Biochemist: A tryptophan sits on one of the target's helices, in the middle of the site. The target is a ModE family transcriptional regulator from Alphaproteobacteria, and the binder is an 89-residue helical minibinder.

Target: MPDTRLSLRIDLANGSRLGPGKVNLLESVKRCASISAAAREQGMSYRRAWLLIDDMNRAFQVPVVETFPGRSQGKGANVTELGEKLIRLYRDTEARCTAATTEQIVQVEEQTNSEYDAKRVKTDRDPPDAGDA

Starting binder: SDEGFTFDDLRDRAFEIFDEADENNGLSAEELAQLEHMMGSVRVLGRYGAEAAVAFAREVLEEPGKTEPVREAQREIFALLMRYKAANQ

A model of the two together, with the target as the first chain:
Amino acid sequence: MPDTRLSLRIDLANGSRLGPGKVNLLESVKRCASISAAAREQGMSYRRAWLLIDDMNRAFQVPVVETFPGRSQGKGANVTELGEKLIRLYRDTEARCTAATTEQIVQVEEQTNSEYDAKRVKTDRDPPDAGDA
Amino acid sequence: SDEGFTFDDLRDRAFEIFDEADENNGLSAEELAQLEHMMGSVRVLGRYGAEAAVAFAREVLEEPGKTEPVREAQREIFALLMRYKAANQ
Repeated sequence: MPDTRLSLRIDLANGSRLGPGKVNLLESVKRCASISAAAREQGMSYRRAWLLIDDMNRAFQVPVVETFPGRSQGKGANVTELGEKLIRLYRDTEARCTAATTEQIVQVEEQTNSEYDAKRVKTDRDPPDAGDA
Repeated sequence: SDEGFTFDDLRDRAFEIFDEADENNGLSAEELAQLEHMMGSVRVLGRYGAEAAVAFAREVLEEPGKTEPVREAQREIFALLMRYKAANQ
């Protein structure tokens, strides 16, 4: 069972987001040097991984994954200097937030129902939820 | 000119070409990497325009050591870029 933990998302003023999905994908691209291999590692389609990378390449001042034919050290994809910086910034922020909130997360976990089943039993028609309720 | 051919149309068709090549041929990891290198031309198109995208794609087409399924798929993607350029000049 996964441990109770903080999940960090940075919502950017330009409308883009930098969350665990994008950063996990960047780390996989760094390891695999291939978007398709990184997508498989993350359990997502190539199309989705491509669109996430494309969004990041548009959201920041320079690309986070390089695809120009200039100096490429190999086939496929390279994480740029900016891409690596964003990984570090995100992971450092995540670690700091986690360390600062350990007590609160424990208290939240203490309120959980041990009988909760994430695979909710379907009824014929569940009504739509009204907002967060 | 093909005035109804948009960037989104090109991108979606390029993904179809990629998926069909893989499904029909069971592409290896190296072949997938070569084909995703060509998919980079679609990102170049969106950021730098059609002239840059065509130049990038032509360079990729000239790279050696490709199997015929990869080469065919890359030619199809190149044709999409040329169609887009013609429709949007």

Structural biologist: That is the target's Trp50. Every structure and binding outcome here is computed, not measured. Each variant is compared with the parent, the best design so far, and swaps always refer to the binder.

Biochemist: Does Phe15Asp leave predicted binding better or worse than the parent's?

Structural biologist: Much worse. Phe15, on the binder's first helix, lies against the target's Tyr46, Arg47 and Trp50. With aspartate, no reliable complex emerges, probably because a short, charged group cannot cover that aromatic surface.

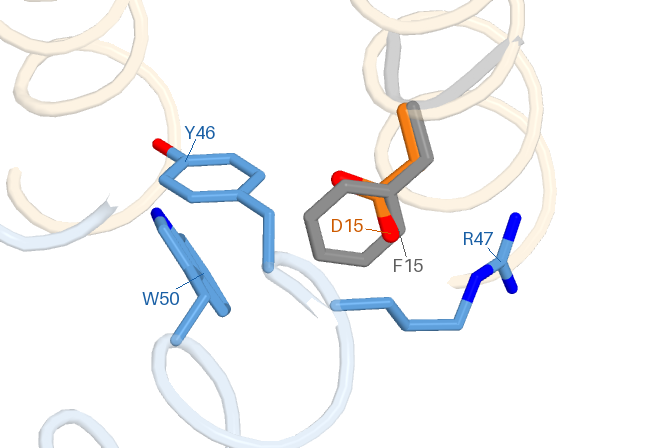
Phe15Asp overlaid on the parent's pose near target Tyr46, Arg47 and Trp50, with the old side chain gray, the new one orange and target residues blue. Throughout, dashed lines are the polar contacts of just the one model drawn; the text counts only contacts that most of the models share.

Biochemist: What is the expected affinity change for Arg11Trp + Phe15Tyr + Glu36His?

Structural biologist: A large decrease, with no dependable pose. In the parent, Arg11 and Phe15 both touch the target's Trp50, while Glu36, on the second helix, hydrogen-bonds to the target's Ser34, Ile35 and Ser36. Histidine would struggle to replace that carboxylate, but any of the swaps could be responsible.

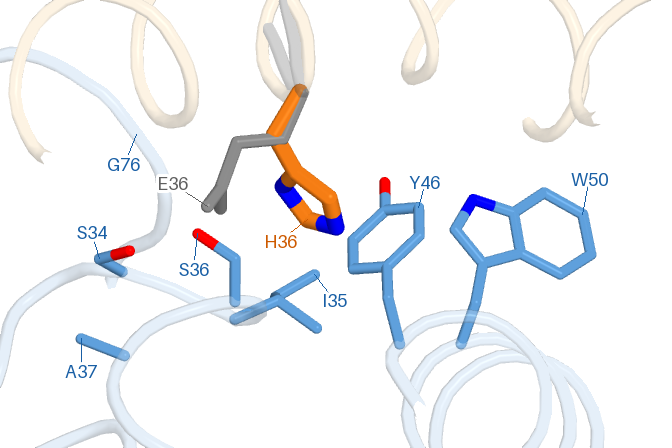
Glu36His overlaid on the parent's pose near target Ser34, Ile35, Ser36 and Tyr46.

Biochemist: Which way should Leu32Ala shift affinity?

Structural biologist: Downward; affinity likely drops, and the pose becomes uncertain. Leu32, on the second helix, only grazes the target's Ser36 and Arg40, so direct contacts explain little. It may help support the binder's own fold.

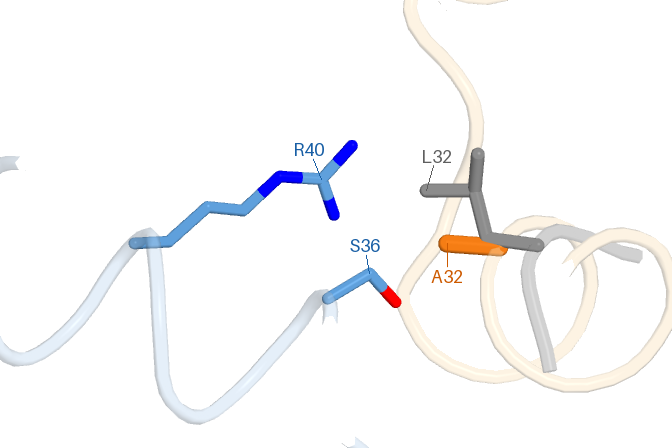
Leu32Ala near target Ser36 and Arg40.

Biochemist: Is Phe56His predicted to be a gain-of-affinity swap?

Structural biologist: Yes, a large gain. Phe56, on the third helix, rests against the target's Thr67, Phe68 and Pro69 loop. Histidine keeps the proline contact and hydrogen-bonds to the Thr67 backbone, so a polar ring seems to suit this loop. The binder's His37 also engages target Lys75 and Gly76, and its Met39 backbone bonds to Trp50. This becomes the parent.

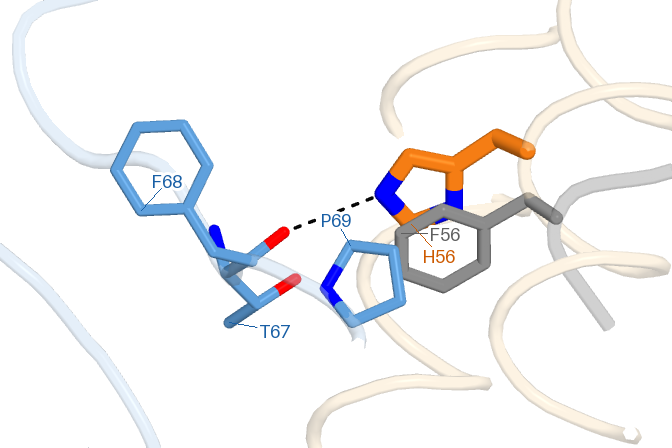
Phe56His beside target Thr67, Phe68 and Pro69.

Biochemist: How should Ala33Val + Gly40Asn + Arg43Asn affect complex formation?

Structural biologist: It is predicted to be strongly disfavoured. On the second helix, Val33 remains peripheral, Asn40 bonds to the target's Gly76 backbone, and Asn43 bonds to Trp50 but lacks arginine's contact with target Asp54. The binder's Phe15 also loses Tyr46, and Met39 its bond to Trp50. The new hydrogen bonds apparently don't repay those losses.

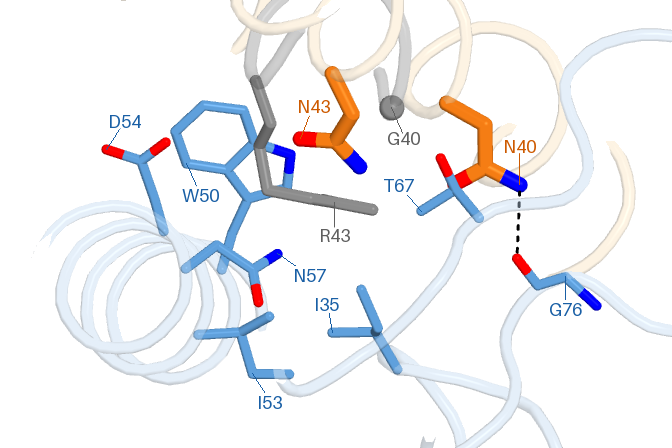
Arg43Asn and Gly40Asn near target Trp50, Asp54, Thr67 and Gly76.

Biochemist: Is Phe15Met predicted to bind better or worse?

Structural biologist: Worse. Methionine still reaches the target's Tyr46, Arg47 and Trp50, but misses Leu51, which Phe15 touches in this parent. The binder's Met39 loses Tyr46 too. A flexible hydrophobic chain seems only a partial substitute for a broad ring.

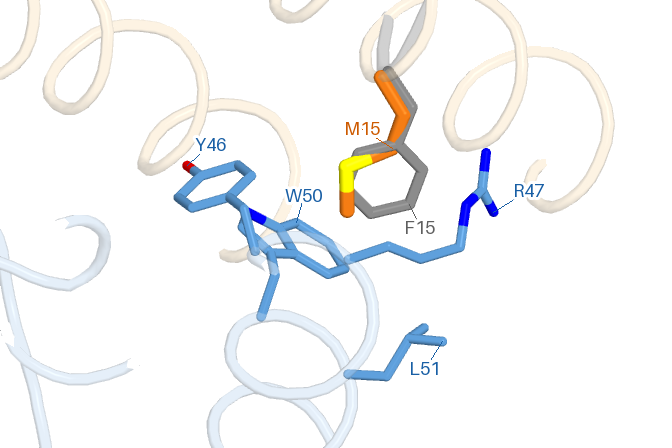
Phe15Met among target Tyr46, Arg47, Trp50 and Leu51.

Biochemist: What affinity change is expected from Glu36Lys + Arg43Tyr + Arg47His?

Structural biologist: A steep decrease, and no convincing complex. Lysine puts a positive charge where Glu36 accepts hydrogen bonds from target Ile35 and Ser36. The other swaps remove the binder's Arg43 from beside Asp54 and its Arg47 from the target's Asn57 and Gln61 backbone. Their effects can't be separated.

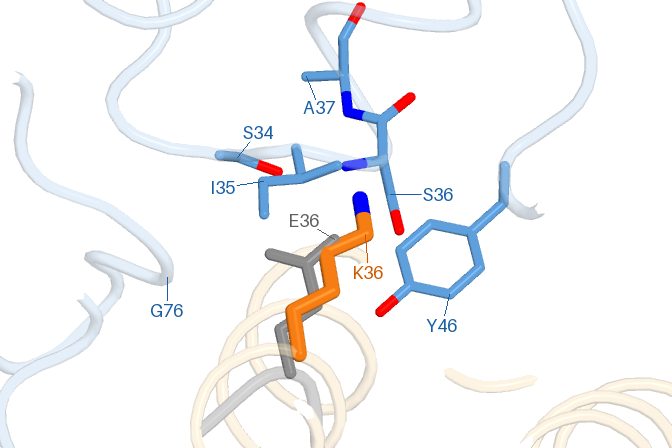
Glu36Lys overlaid on the parent's pose near target Ser34, Ile35, Ser36 and Tyr46.

Biochemist: In which direction does Glu30Asp + Ala33Leu + Tyr48Leu move predicted affinity?

Structural biologist: Sharply downward. All three are on the second helix. Position 30 stays off the target, Leu33 settles against target Gly74, and Leu48 gives up tyrosine's contact with target Pro63. The binder's Arg43 also leaves Asp54. Losing the ring against proline may matter, but that swap isn't isolated.

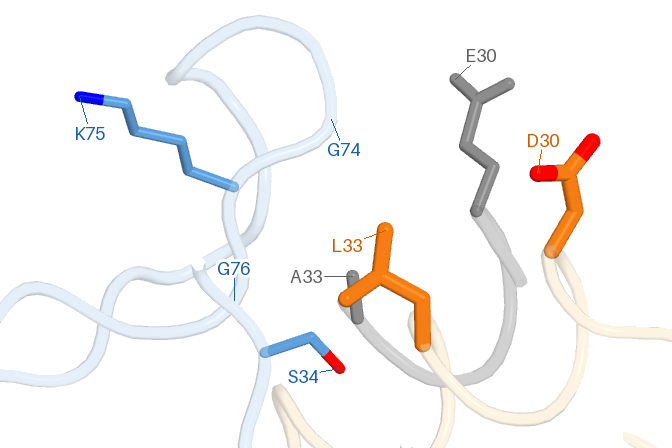
Ala33Leu and Glu30Asp, with target Ser34, Gly74, Lys75 and Gly76.

Biochemist: Does Glu63Phe improve modelled affinity?

Structural biologist: No, it greatly reduces it. Glu63, in a binder loop, touches the target's Pro69 and Gly70 and hydrogen-bonds to the Gly70 backbone. Phenylalanine cannot make that bond and touches only Gly70, perhaps fitting the loop poorly in this parent.

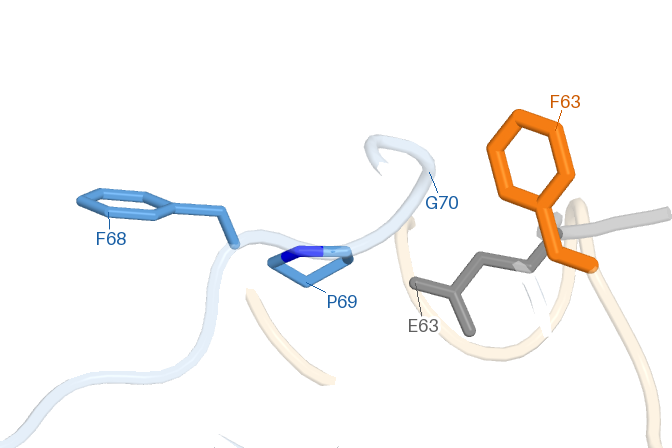
Glu63Phe beside target Phe68, Pro69 and Gly70.

Biochemist: What does Gly40Ala do to complex formation?

Structural biologist: It is predicted to leave it about the same. Either residue just brushes the target's Thr67, so a methyl group seems to fit without adding much. The parent stays.

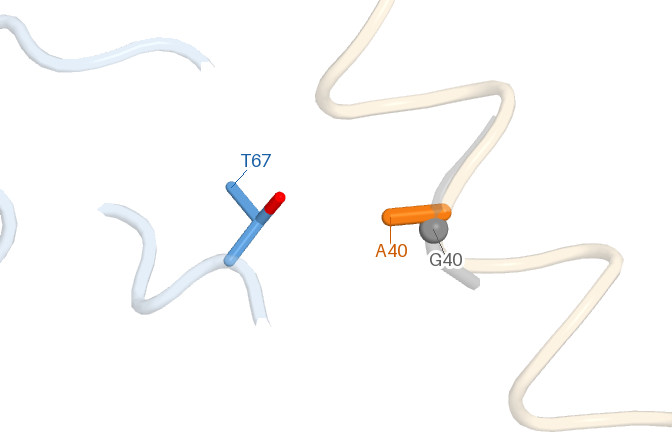
Gly40Ala near target Thr67.

Biochemist: Is predicted binding better or worse with Arg43Val?

Structural biologist: Far worse, with no trustworthy pose. Arg43 spans the target's Trp50 and Asp54, offering a long chain to the ring and a positive charge near the acid. Short, branched valine probably can't do either job, and it is less comfortable in a helix.

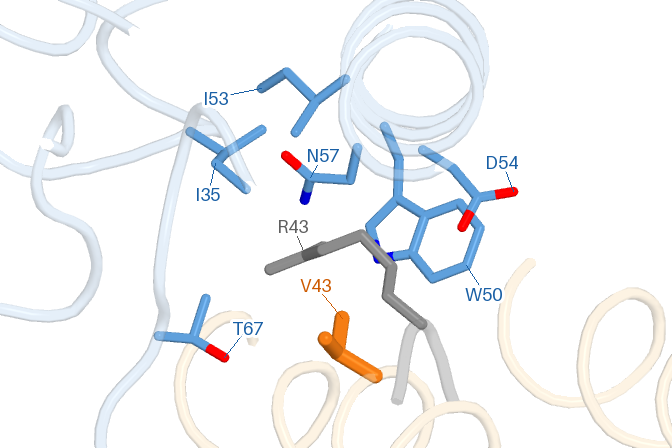
Arg43Val near target Trp50, Ile53 and Asp54.

Biochemist: And the expected affinity change for Glu63Leu?

Structural biologist: None to speak of, so the parent stays. Leucine loses the target's Gly70 but keeps Pro69, while the binder's His56 gains contact with Thr67 and Phe68. The Gly70 hydrogen bond therefore looks dispensable, and its loss alone is unlikely to explain the phenylalanine result.

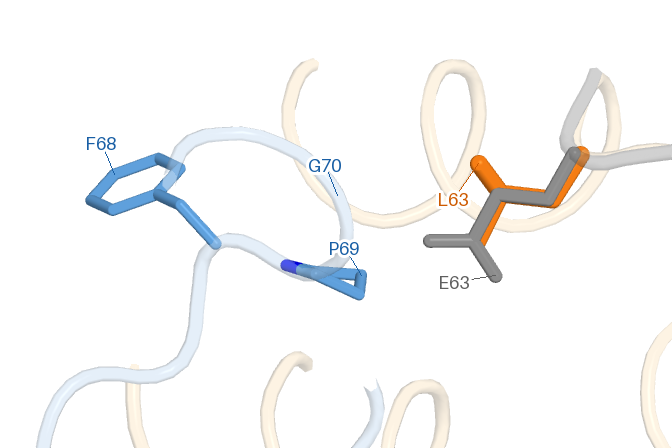
Glu63Leu beside target Phe68, Pro69 and Gly70.

Biochemist: Which way is Arg11Lys + Glu36Asn + Val42Ala likely to shift affinity?

Structural biologist: Far downward, and the pose is unresolved. The swaps look mild, but Arg11 and Val42 both touch the target's Trp50, and asparagine lacks Glu36's reach and charge at target Ile35 and Ser36. Both patches may weaken together.

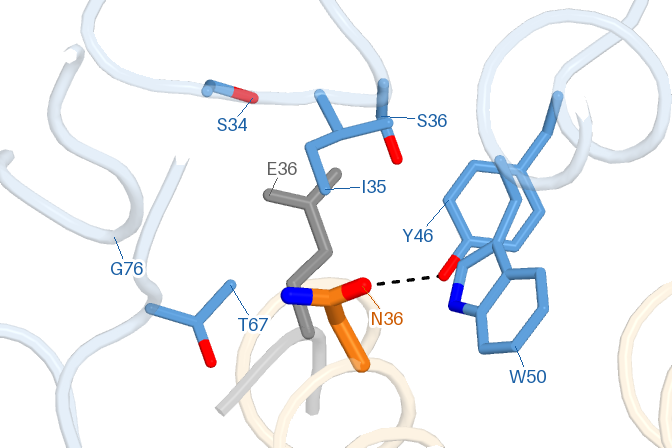
Glu36Asn near target Ser34, Ile35, Ser36 and Tyr46.

Biochemist: Is Leu32Glu + Met39Leu + Arg47Glu a predicted gain?

Structural biologist: No, a large loss, without a credible complex. In the parent, Leu32 touches target Ser36, and Met39 lies against Tyr46 and Trp50. The binder's Arg47 donates hydrogen bonds to the target's Asn57 and Gln61 backbone, which glutamate cannot do. That is one plausible cause among several.

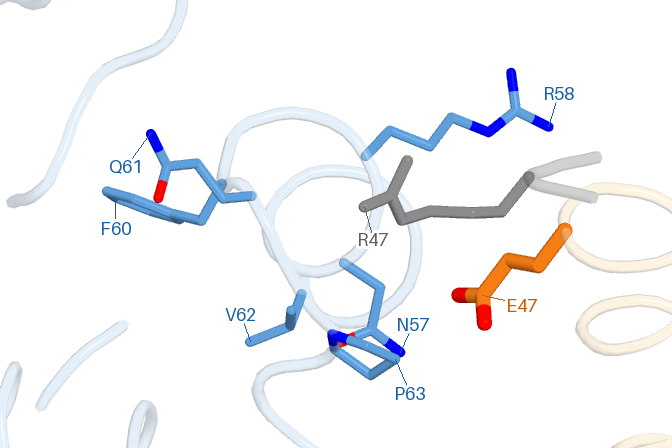
Arg47Glu near target Asn57, Arg58, Gln61 and Pro63.

Biochemist: What is the outlook for complex formation with Val60Gln?

Structural biologist: It is predicted to be heavily disfavoured. Val60, on the third helix, sits against the target's Pro69. Glutamine makes no lasting contact, and the binder's Glu63 loses Pro69 as well. The proline seems to want a compact, nonpolar neighbour here.

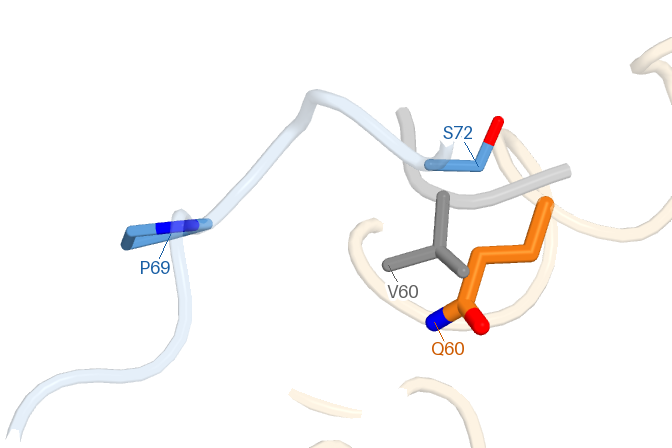
Val60Gln near target Pro69 and Ser72.

Biochemist: Should Asp12Glu + Ala33His + Tyr48His bind better or worse?

Structural biologist: Much worse, by prediction. Glu12, on the first helix, forms a salt bridge with the target's Arg47, which Asp12 only skims in this parent, and His33 meets target Ser34. But His48 loses target Pro63. As in the earlier leucine variant, position 33 grows while Tyr48 goes, so either could be the problem.

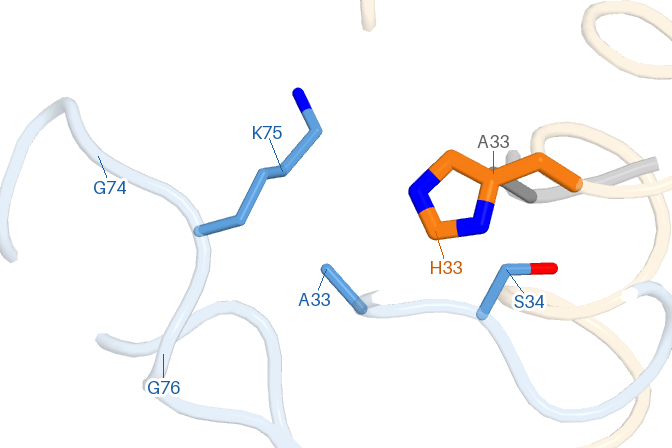
Ala33His near target Ser34, Gly74, Lys75 and Gly76.

Biochemist: What is expected of affinity with Phe15Asp + Phe18His + Val42Trp?

Structural biologist: A large decrease, with no settled pose. Phe15Asp was already damaging alone. That leaves us little to say about histidine replacing Phe18 against the target's Tyr46, or tryptophan replacing Val42 against Trp50.

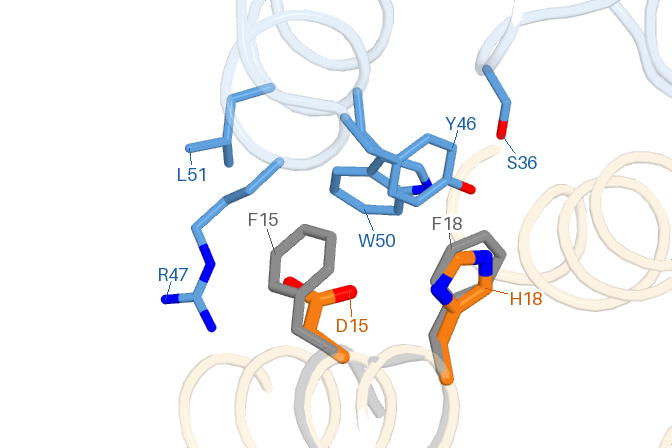
Phe15Asp and Phe18His overlaid on the parent's pose near target Tyr46, Arg47, Trp50 and Leu51.

Biochemist: In which direction does Phe18Tyr + Glu59Arg + Glu63Phe shift affinity?

Structural biologist: Upward; affinity likely rises, and this becomes the parent. Tyr18 keeps the contact with target Tyr46, Arg59 on the third helix keeps Pro69, and Phe63 again touches only Gly70. The binder's Glu36 adds a bond to Ser34, and its Arg47 meets target Arg58. Since Glu63Phe alone was strongly unfavourable, one or both companion swaps presumably change the balance, but the contacts don't show how.

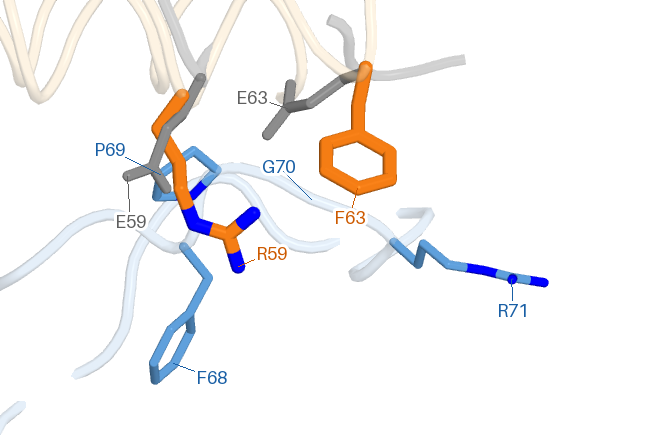
Glu63Phe and Glu59Arg beside target Phe68, Pro69, Gly70 and Arg71.

Biochemist: Which design is best overall?

Structural biologist: That one, carrying Phe18Tyr + Phe56His + Glu59Arg + Glu63Phe. It has a confidently modelled interface and is predicted to bind far better than the start.

Final binder: SDEGFTFDDLRDRAFEIYDEADENNGLSAEELAQLEHMMGSVRVLGRYGAEAAVAHARRVLEFPGKTEPVREAQREIFALLMRYKAANQ

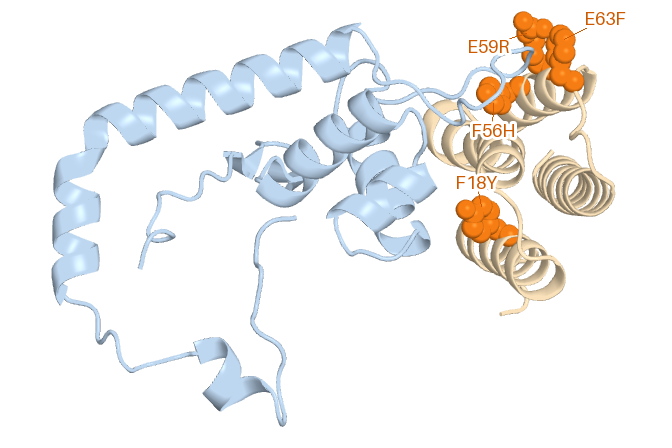
The whole final complex, with the target pale blue, the binder pale orange and side chains that differ from the start as orange spheres.

Biochemist: So what does this target want from a binder?

Structural biologist: The predictions favour covering the target's Tyr46 and Trp50 with phenylalanine at binder position 15 and a long arginine at 43 that also reaches Asp54. The binder's Arg11, Tyr18, Met39 and Val42 complete that patch. Along the target's Thr67 to Gly70 loop, they favour histidine at 56, able to hydrogen-bond, and nonpolar valine at 60 against Pro69.

They also support keeping Glu36 for the target's Ser34 to Ser36 stretch, the binder's Arg47 for the Asn57 and Gln61 backbone, and Tyr48 for Pro63, though these change only in combinations.

They argue against aspartate or methionine at 15, trimming Leu32 or Arg43, and glutamine at 60. Enlarging Ala33 is suspect, and Phe63 is favoured only in the company of Tyr18 and Arg59. An added hydrogen bond or salt bridge does not guarantee better predicted binding when existing contacts are lost.